# Fitting a helical minibinder to an exposed beta sheet

An exposed beta sheet poses a mixed chemical problem: a binder has to cover its nonpolar side chains while finding partners for the charged and hydrogen-bonding groups among them. On this target, the bacterial UPF0235 protein UR30_C0007G0024, leucines, an isoleucine and a tyrosine shared the site with an arginine and lysines.

Target sequence: MLEKLKNHLASNSPTYLRVKVIPKSTKTEIVEILDDETIKIRLNAAPEKGKANIELIAYLSKTFKIPKNNITIISGHATPLKLIKII

Starting minibinder, 64 residues: MSEEELRAYAEEYVRNNPEDGEDIRNMIRQGESASSIAILFQDLGLTQAQKELVYRLLAEILSQ

Predicted structure:
Amino acid sequence: MLEKLKNHLASNSPTYLRVKVIPKSTKTEIVEILDDETIKIRLNAAPEKGKANIELIAYLSKTFKIPKNNITIISGHATPLKLIKII
Amino acid sequence: MSEEELRAYAEEYVRNNPEDGEDIRNMIRQGESASSIAILFQDLGLTQAQKELVYRLLAEILSQ
């Protein structure tokens, strides 16, 4: 699961991810990758858009060792379903 | 929305959001699904058929 995602990120620049977030969780982690390749991520963060988005970017940065400046939410700032650009 | 209305919307979107146009080009080149690209338009509440139509229209608009 995580290795396929790491390989995908290594193969493309820019890389685009479809992410669905679940806020107000006790832990921040990837829960599953759905059949349509949507990545479900639970977030230990309040649902307010700024807080969940900051936690998501920090998690992706730490997990994949990508500078935060290289991770952009290009759509879905205010919704659970987000389009993420990684360079 | 009719096909004509979606085309006009897509044309205006690309005109007003050139950075998104480049991202859309990259996504199409990489084989991203119409559903991924449609996240840019999720406020429109498009049906699956309309998402596929917008994908084709954007591919036409951005082929240069």

Every structure described here, like every gain or loss in binding, was a computational estimate rather than a measurement.

Initially, the binder's second helix lay against target Tyr16, while its third met target Arg18, Ser75, Thr79 and Leu81 through Leu83. Each step mutated the running best and was judged against it.

## The two interface helices

Step 1 combined Asp23Asn with Ser33Met, and the variant was predicted to bind far more weakly. Binder Asp23 had formed a salt bridge with target Lys85 and a hydrogen bond with target Tyr16, while binder Ser33 had hydrogen-bonded to target Arg18. The variant had no reliable pose, perhaps because it lacked the charge, the hydroxyl or both.

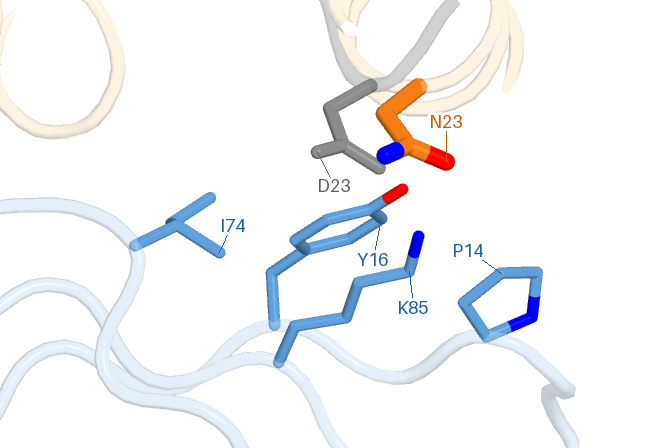
Asp23Asn overlaid on the earlier pose, with the old side chain in gray, the new one in orange, and target Pro14, Tyr16, Ile74 and Lys85 in blue. These views use one predicted model apiece and draw its polar contacts as dashes; the discussion ignores those that don't recur across predictions.

In step 2, Ile39Asn and Leu40Ile underperformed badly in silico. Binder Ile39 had rested against target Arg18 and Leu81 through Leu83, and binder Leu40 against target Ser75 and Leu83. Burying a polar amide among leucines is likely to be costly, but the complex was too uncertain to interpret, and neither mutation was tested alone.

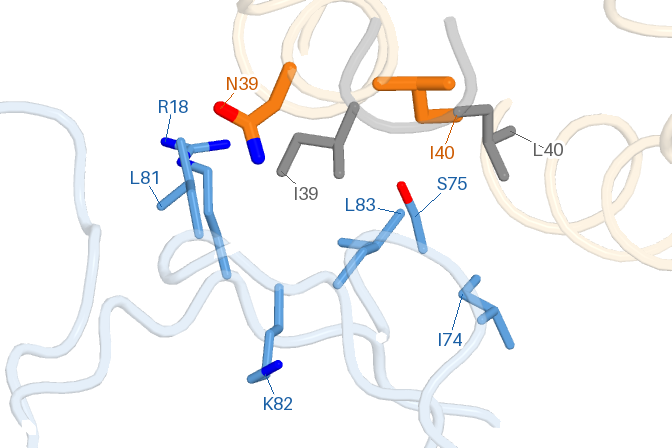
Ile39Asn and Leu40Ile beside target Arg18, Ile74, Ser75, Leu81, Lys82 and Leu83.

## Around target Arg18 and Tyr16

With Ser35Asp, step 3 was predicted to bind more tightly and became the running best. Both serine and aspartate only grazed target Arg18, although binder Ile39 gained packing against target Ser75. A carboxylate near the start of the third helix might attract the arginine from a distance, or stabilize the helix itself.

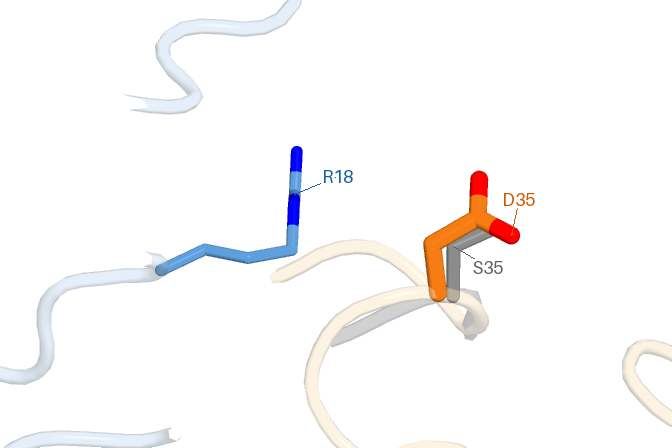
Ser35Asp with target Arg18.

Next door, Ser36Gln in step 4 led to much weaker predicted binding. Binder Ser36 had hydrogen-bonded to target Arg18, and its replacement left no dependable placement. Glutamine can also form hydrogen bonds, so its greater length may have been the difficulty.

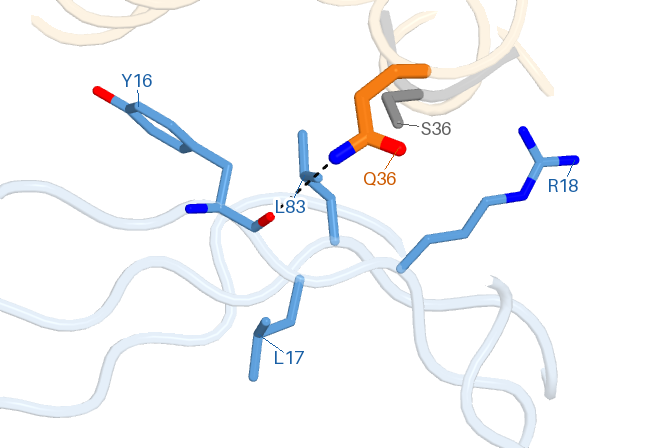
Ser36Gln near target Tyr16, Leu17, Arg18 and Leu83.

Step 5 paired Gly21Ala with Asn26Ile and outperformed the running best in silico, so both were kept. Binder Asn26 had touched and hydrogen-bonded to target Tyr16; Ile26 gave up that bond and packed against both Tyr16 and target Pro14, whose rings suit a nonpolar neighbor. Binder position 21 had no lasting target contact either way, but alanine generally stabilizes a helix relative to glycine. Either mutation could have supplied the gain.

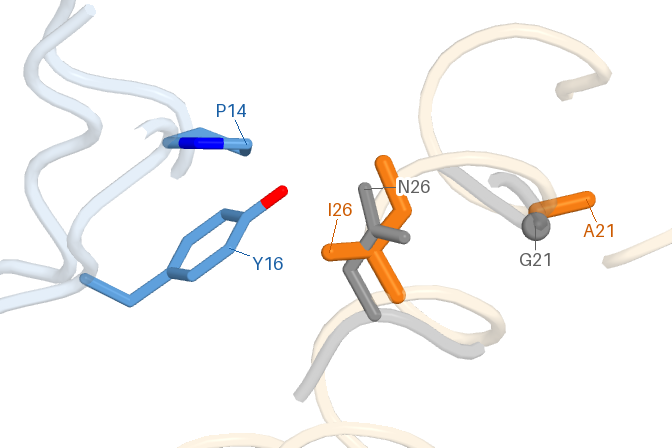
Asn26Ile and Gly21Ala, shown with target Pro14 and Tyr16.

Met27Ile and Ser36Trp, in step 6, were predicted to weaken binding greatly. Binder Met27 had lain across target Tyr16 and Leu83, and binder Ser36 by now packed against target Arg18 as well as bonding to it. No trustworthy arrangement emerged. Tryptophan may have crowded the arginine, or the branched isoleucine may have lacked methionine's reach.

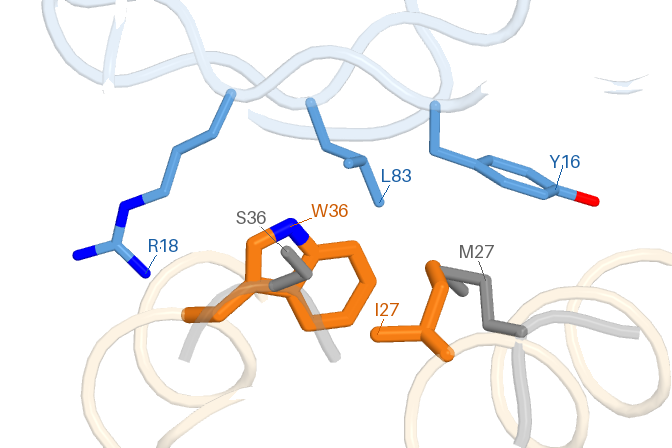
Ser36Trp and Met27Ile alongside target Tyr16, Arg18 and Leu83.

Step 7 introduced Gln30Val and Ile39Ala, which underperformed by a wide margin in silico. Binder Gln30 had hydrogen-bonded to the backbone of target Pro14, something a valine side chain cannot do. Alanine also offers little of the surface that binder Ile39 had spread over the strands. Both losses were plausible causes, though the variant's own contacts were unresolved.

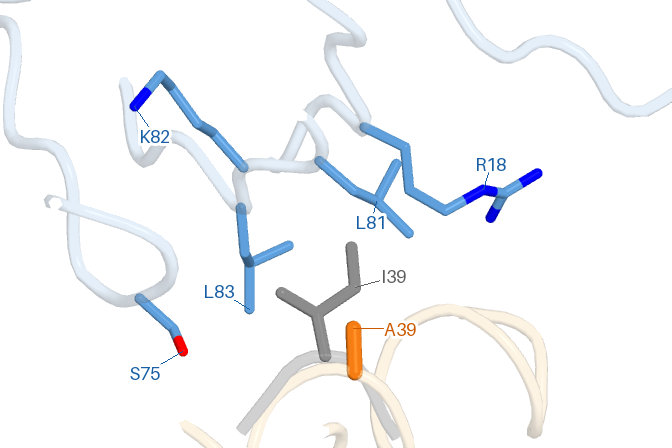
Ile39Ala superimposed on the earlier pose, among target Arg18, Ser75, Leu81, Lys82 and Leu83.

The Ser33Thr and Ser36Ala variant of step 8 was predicted to bind far more weakly. Both binder serines had hydrogen-bonded to target Arg18. Threonine kept a hydroxyl in the loop but added a branch, while alanine removed the hydroxyl from the helix. The variant could not be placed with confidence, and either change may have disturbed the hold on the arginine.

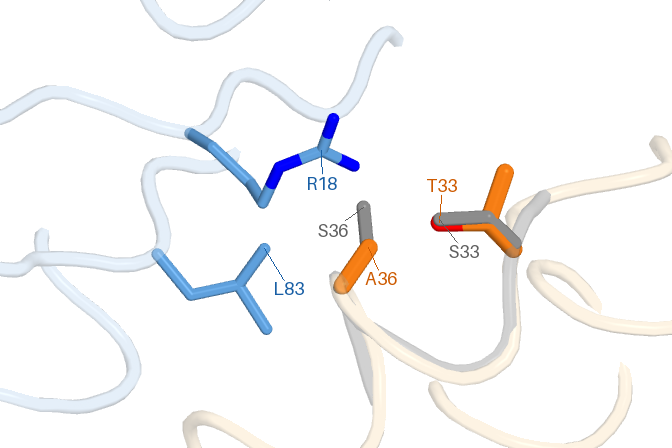
Ser36Ala and Ser33Thr laid onto the earlier pose, with target Arg18 and Leu83.

Step 9 made Ser36Thr alone, and it underperformed severely in silico. Threonine retains the hydroxyl that binder Ser36 had offered target Arg18 and adds only a methyl group, yet no convincing complex resulted. The contacts did not explain so large a drop.

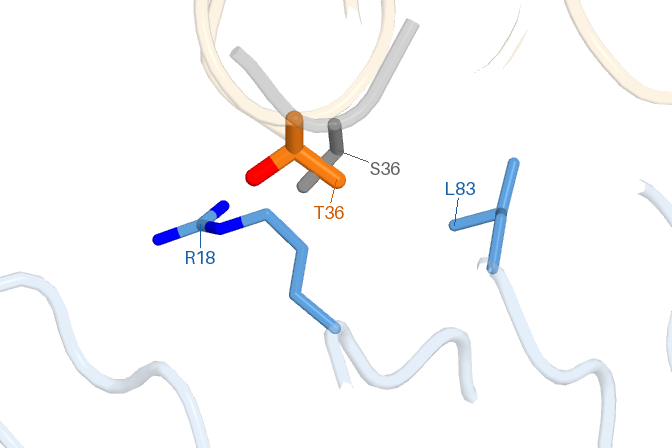
Ser36Thr overlaid on the earlier pose beside target Arg18 and Leu83.

## The connecting loop and its flanking helices

In step 10, Glu32Lys with Leu40Ile gave weaker predicted binding. Binder position 32 only brushed target Tyr16 before and after, while Ile40 kept leucine's contact with target Leu83 but lost that with target Ser75. Around target Arg18, binder Ser33 and Ser36 lost their hydrogen bonds, and binder Asp35 traded packing for a backbone hydrogen bond. The added positive charge or the altered branching may have shifted the fit.

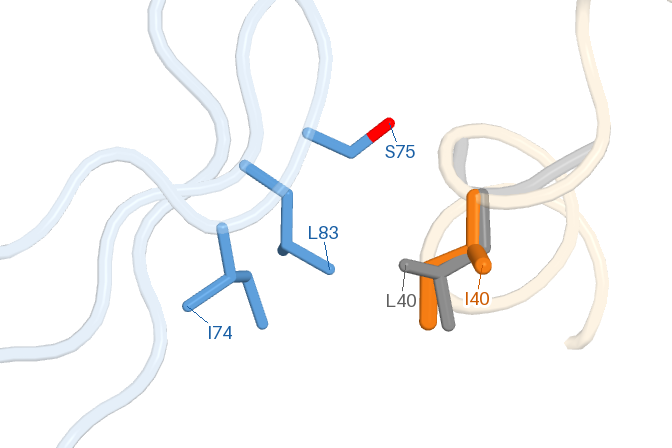
Leu40Ile next to target Ile74, Ser75 and Leu83.

Ile26Met and Ser36Asp followed in step 11 and underperformed heavily in silico. Binder Ile26 had covered target Pro14 and Tyr16, and binder Ser36 had engaged target Arg18; where their replacements sat was unclear. An aspartate beside an arginine looks attractive, but a charge in tight quarters must shed water, and poor geometry may not repay that cost. The more flexible methionine could also have contributed.

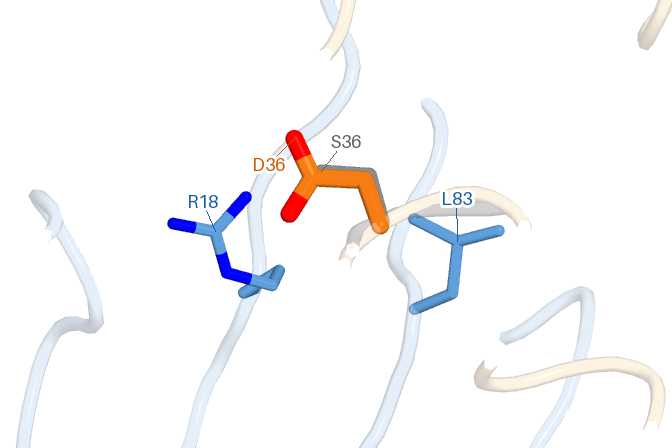
Ser36Asp mapped onto the earlier pose, near target Arg18 and Leu83.

Step 12, Asp23Tyr plus Ile39Phe, was predicted to bind much more weakly. Tyrosine removed the charge that binder Asp23 had paired with target Lys85, and phenylalanine put a rigid ring where binder Ile39 had fitted against target Leu81 and Leu83. With no reliable structure, lost attraction and crowding both remained possibilities.

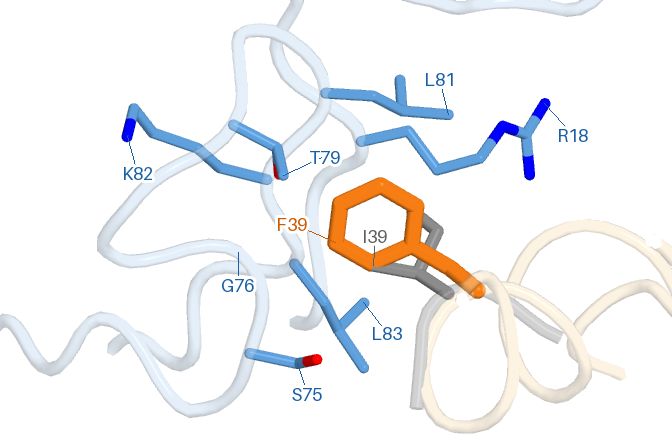
Ile39Phe superimposed on the earlier pose, with target residues including Arg18, Ser75, Leu81 and Leu83.

## The margins of the interface

Asp43Lys, the sole mutation of step 13, underperformed sharply in silico. Binder Asp43, on the third helix, had made no persistent target contact, and the variant's placement was uncertain, so contacts offered no explanation. Reversing the charge may have repelled this basic site or unsettled the binder itself.

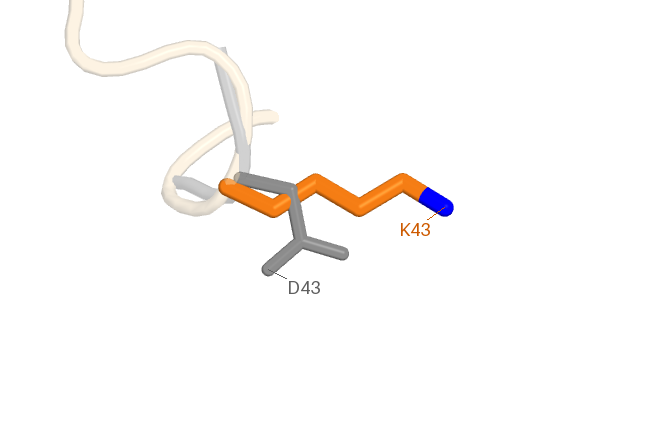
Asp43Lys overlaid on the earlier pose, with no target residue close enough to draw.

For Asp23Met with Gln42Ile in step 14, predicted binding was far weaker. Binder Gln42 had hydrogen-bonded to target Thr79 and the backbone of target Leu81, while binder Asp23 had held target Tyr16 and Lys85. Neither nonpolar replacement could supply those polar interactions, which may be why no clear binding mode appeared.

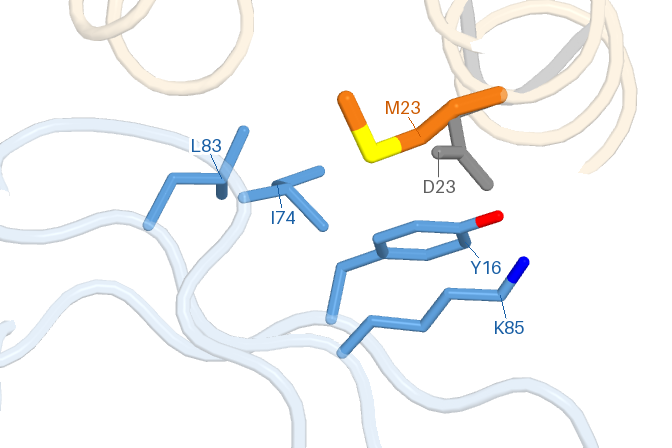
Asp23Met laid onto the earlier pose beside target Tyr16, Ile74, Leu83 and Lys85.

Step 15 combined Glu19Lys with Ser36Thr; the pair was predicted to bind more tightly and was carried forward. Like serine, binder Thr36 packed against and hydrogen-bonded to target Arg18. Binder Ser33 lost its bond to that arginine, binder Asp35 its packing there, and binder Ile39 its packing against target Ser75. Since Ser36Thr alone had fared so poorly on the same parent in step 9, Glu19Lys made the difference between the two variants. Yet binder position 19 had no steady contact with the target in either form, leaving the mechanism unexplained.

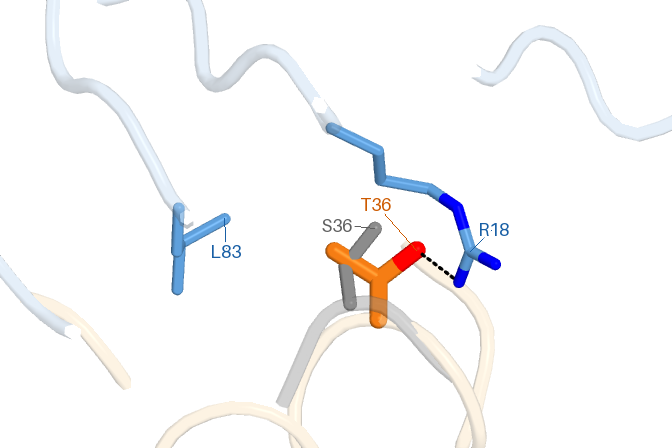
Ser36Thr with target Arg18 and Leu83.

Asp23Ala and Asp35Ala together underperformed greatly in silico at step 16. Binder Asp35 had bonded to target Arg18 through its backbone, which alanine could in principle still do, whereas binder Asp23 needed its side chain for the salt bridge to target Lys85. The new pose was unreliable, and removing negative charge at either position could have mattered.

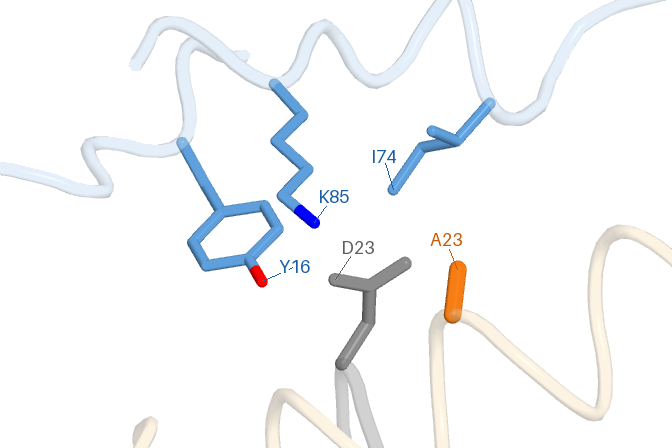
Asp23Ala near target Tyr16, Ile74 and Lys85.

## The binder's scaffold and its nonpolar face

In step 17, Tyr13Phe and Glu32Thr outperformed the running best in silico, and both were retained. Binder position 13, on the first helix, had no sustained target contact before or after. In the loop, Glu32 had skimmed target Tyr16, while Thr32 made no regular contact. The interface did not account for the gain, which might have reflected the binder's own fold.

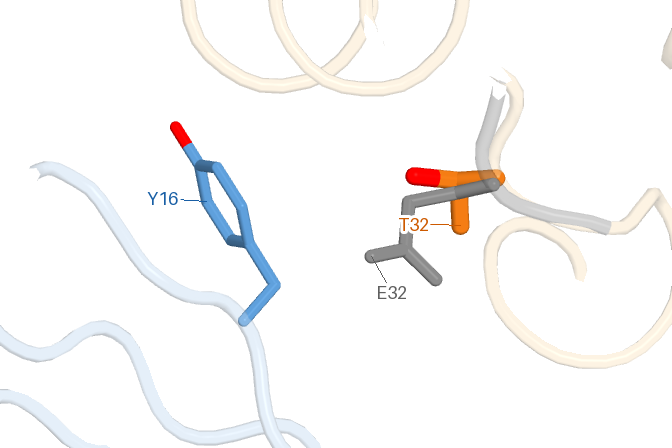
Glu32Thr shown with target Tyr16.

Step 18 brought Lys19Glu and Ile39Leu, and the variant was predicted to bind more weakly. Binder Leu39 preserved isoleucine's packing against target Arg18, Leu81 and Leu83 and its backbone hydrogen bond to target Ser75, but binder Gln42 stopped packing against target Thr79. Binder Glu19 made no stable target contact, though its return recreated the Glu19 and Thr36 pairing of step 9, so leucine could not be singled out.

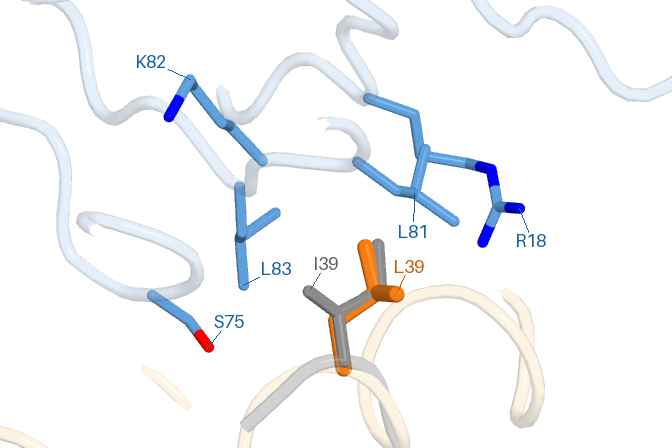
Ile39Leu among target Arg18, Ser75, Leu81, Lys82 and Leu83.

## The interface as a whole

The best design overall came from step 17 and was predicted to bind far more tightly than the start. It carried Tyr13Phe, Glu19Lys, Gly21Ala, Asn26Ile, Glu32Thr, Ser35Asp and Ser36Thr.

Final sequence: MSEEELRAYAEEFVRNNPKDAEDIRIMIRQGTSADTIAILFQDLGLTQAQKELVYRLLAEILSQ

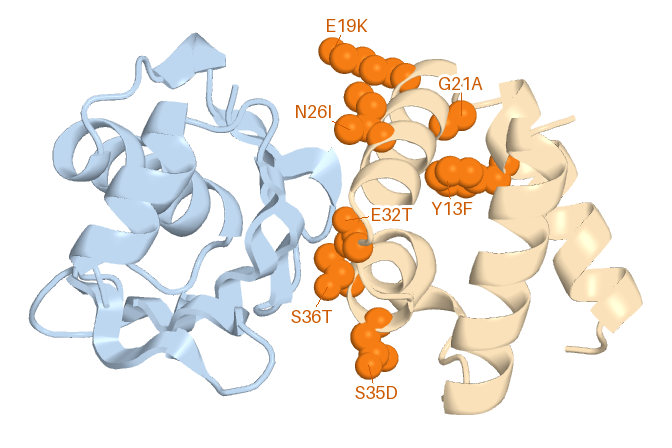
The final complex, with the target in pale blue, the binder in pale orange and the side chains that differ from the start as orange spheres.

The predictions favored a nonpolar face, with binder Ile26 and Met27 over target Pro14, Tyr16 and Leu83, and binder Ile39 and Leu40 against the strand bearing target Leu81 and Leu83. Around it they favored polar partners: binder Asp23 for target Lys85 and Tyr16, binder Gln30 for the backbone of target Pro14, and binder Gln42 for target Thr79 and the backbone of target Leu81. Near target Arg18, they preferred aspartate at binder position 35 and a small hydroxyl-bearing side chain at 36, either serine or, when accompanied by Lys19, threonine.

On the binder, the predictions disfavored glutamine at 36 and lysine at 43, each tested alone. Paired mutations, which gave less direct evidence, also argued against removing the charge at 23, making 39 small, polar or aromatic, placing isoleucine at 40, or putting alanine, aspartate or tryptophan at 36.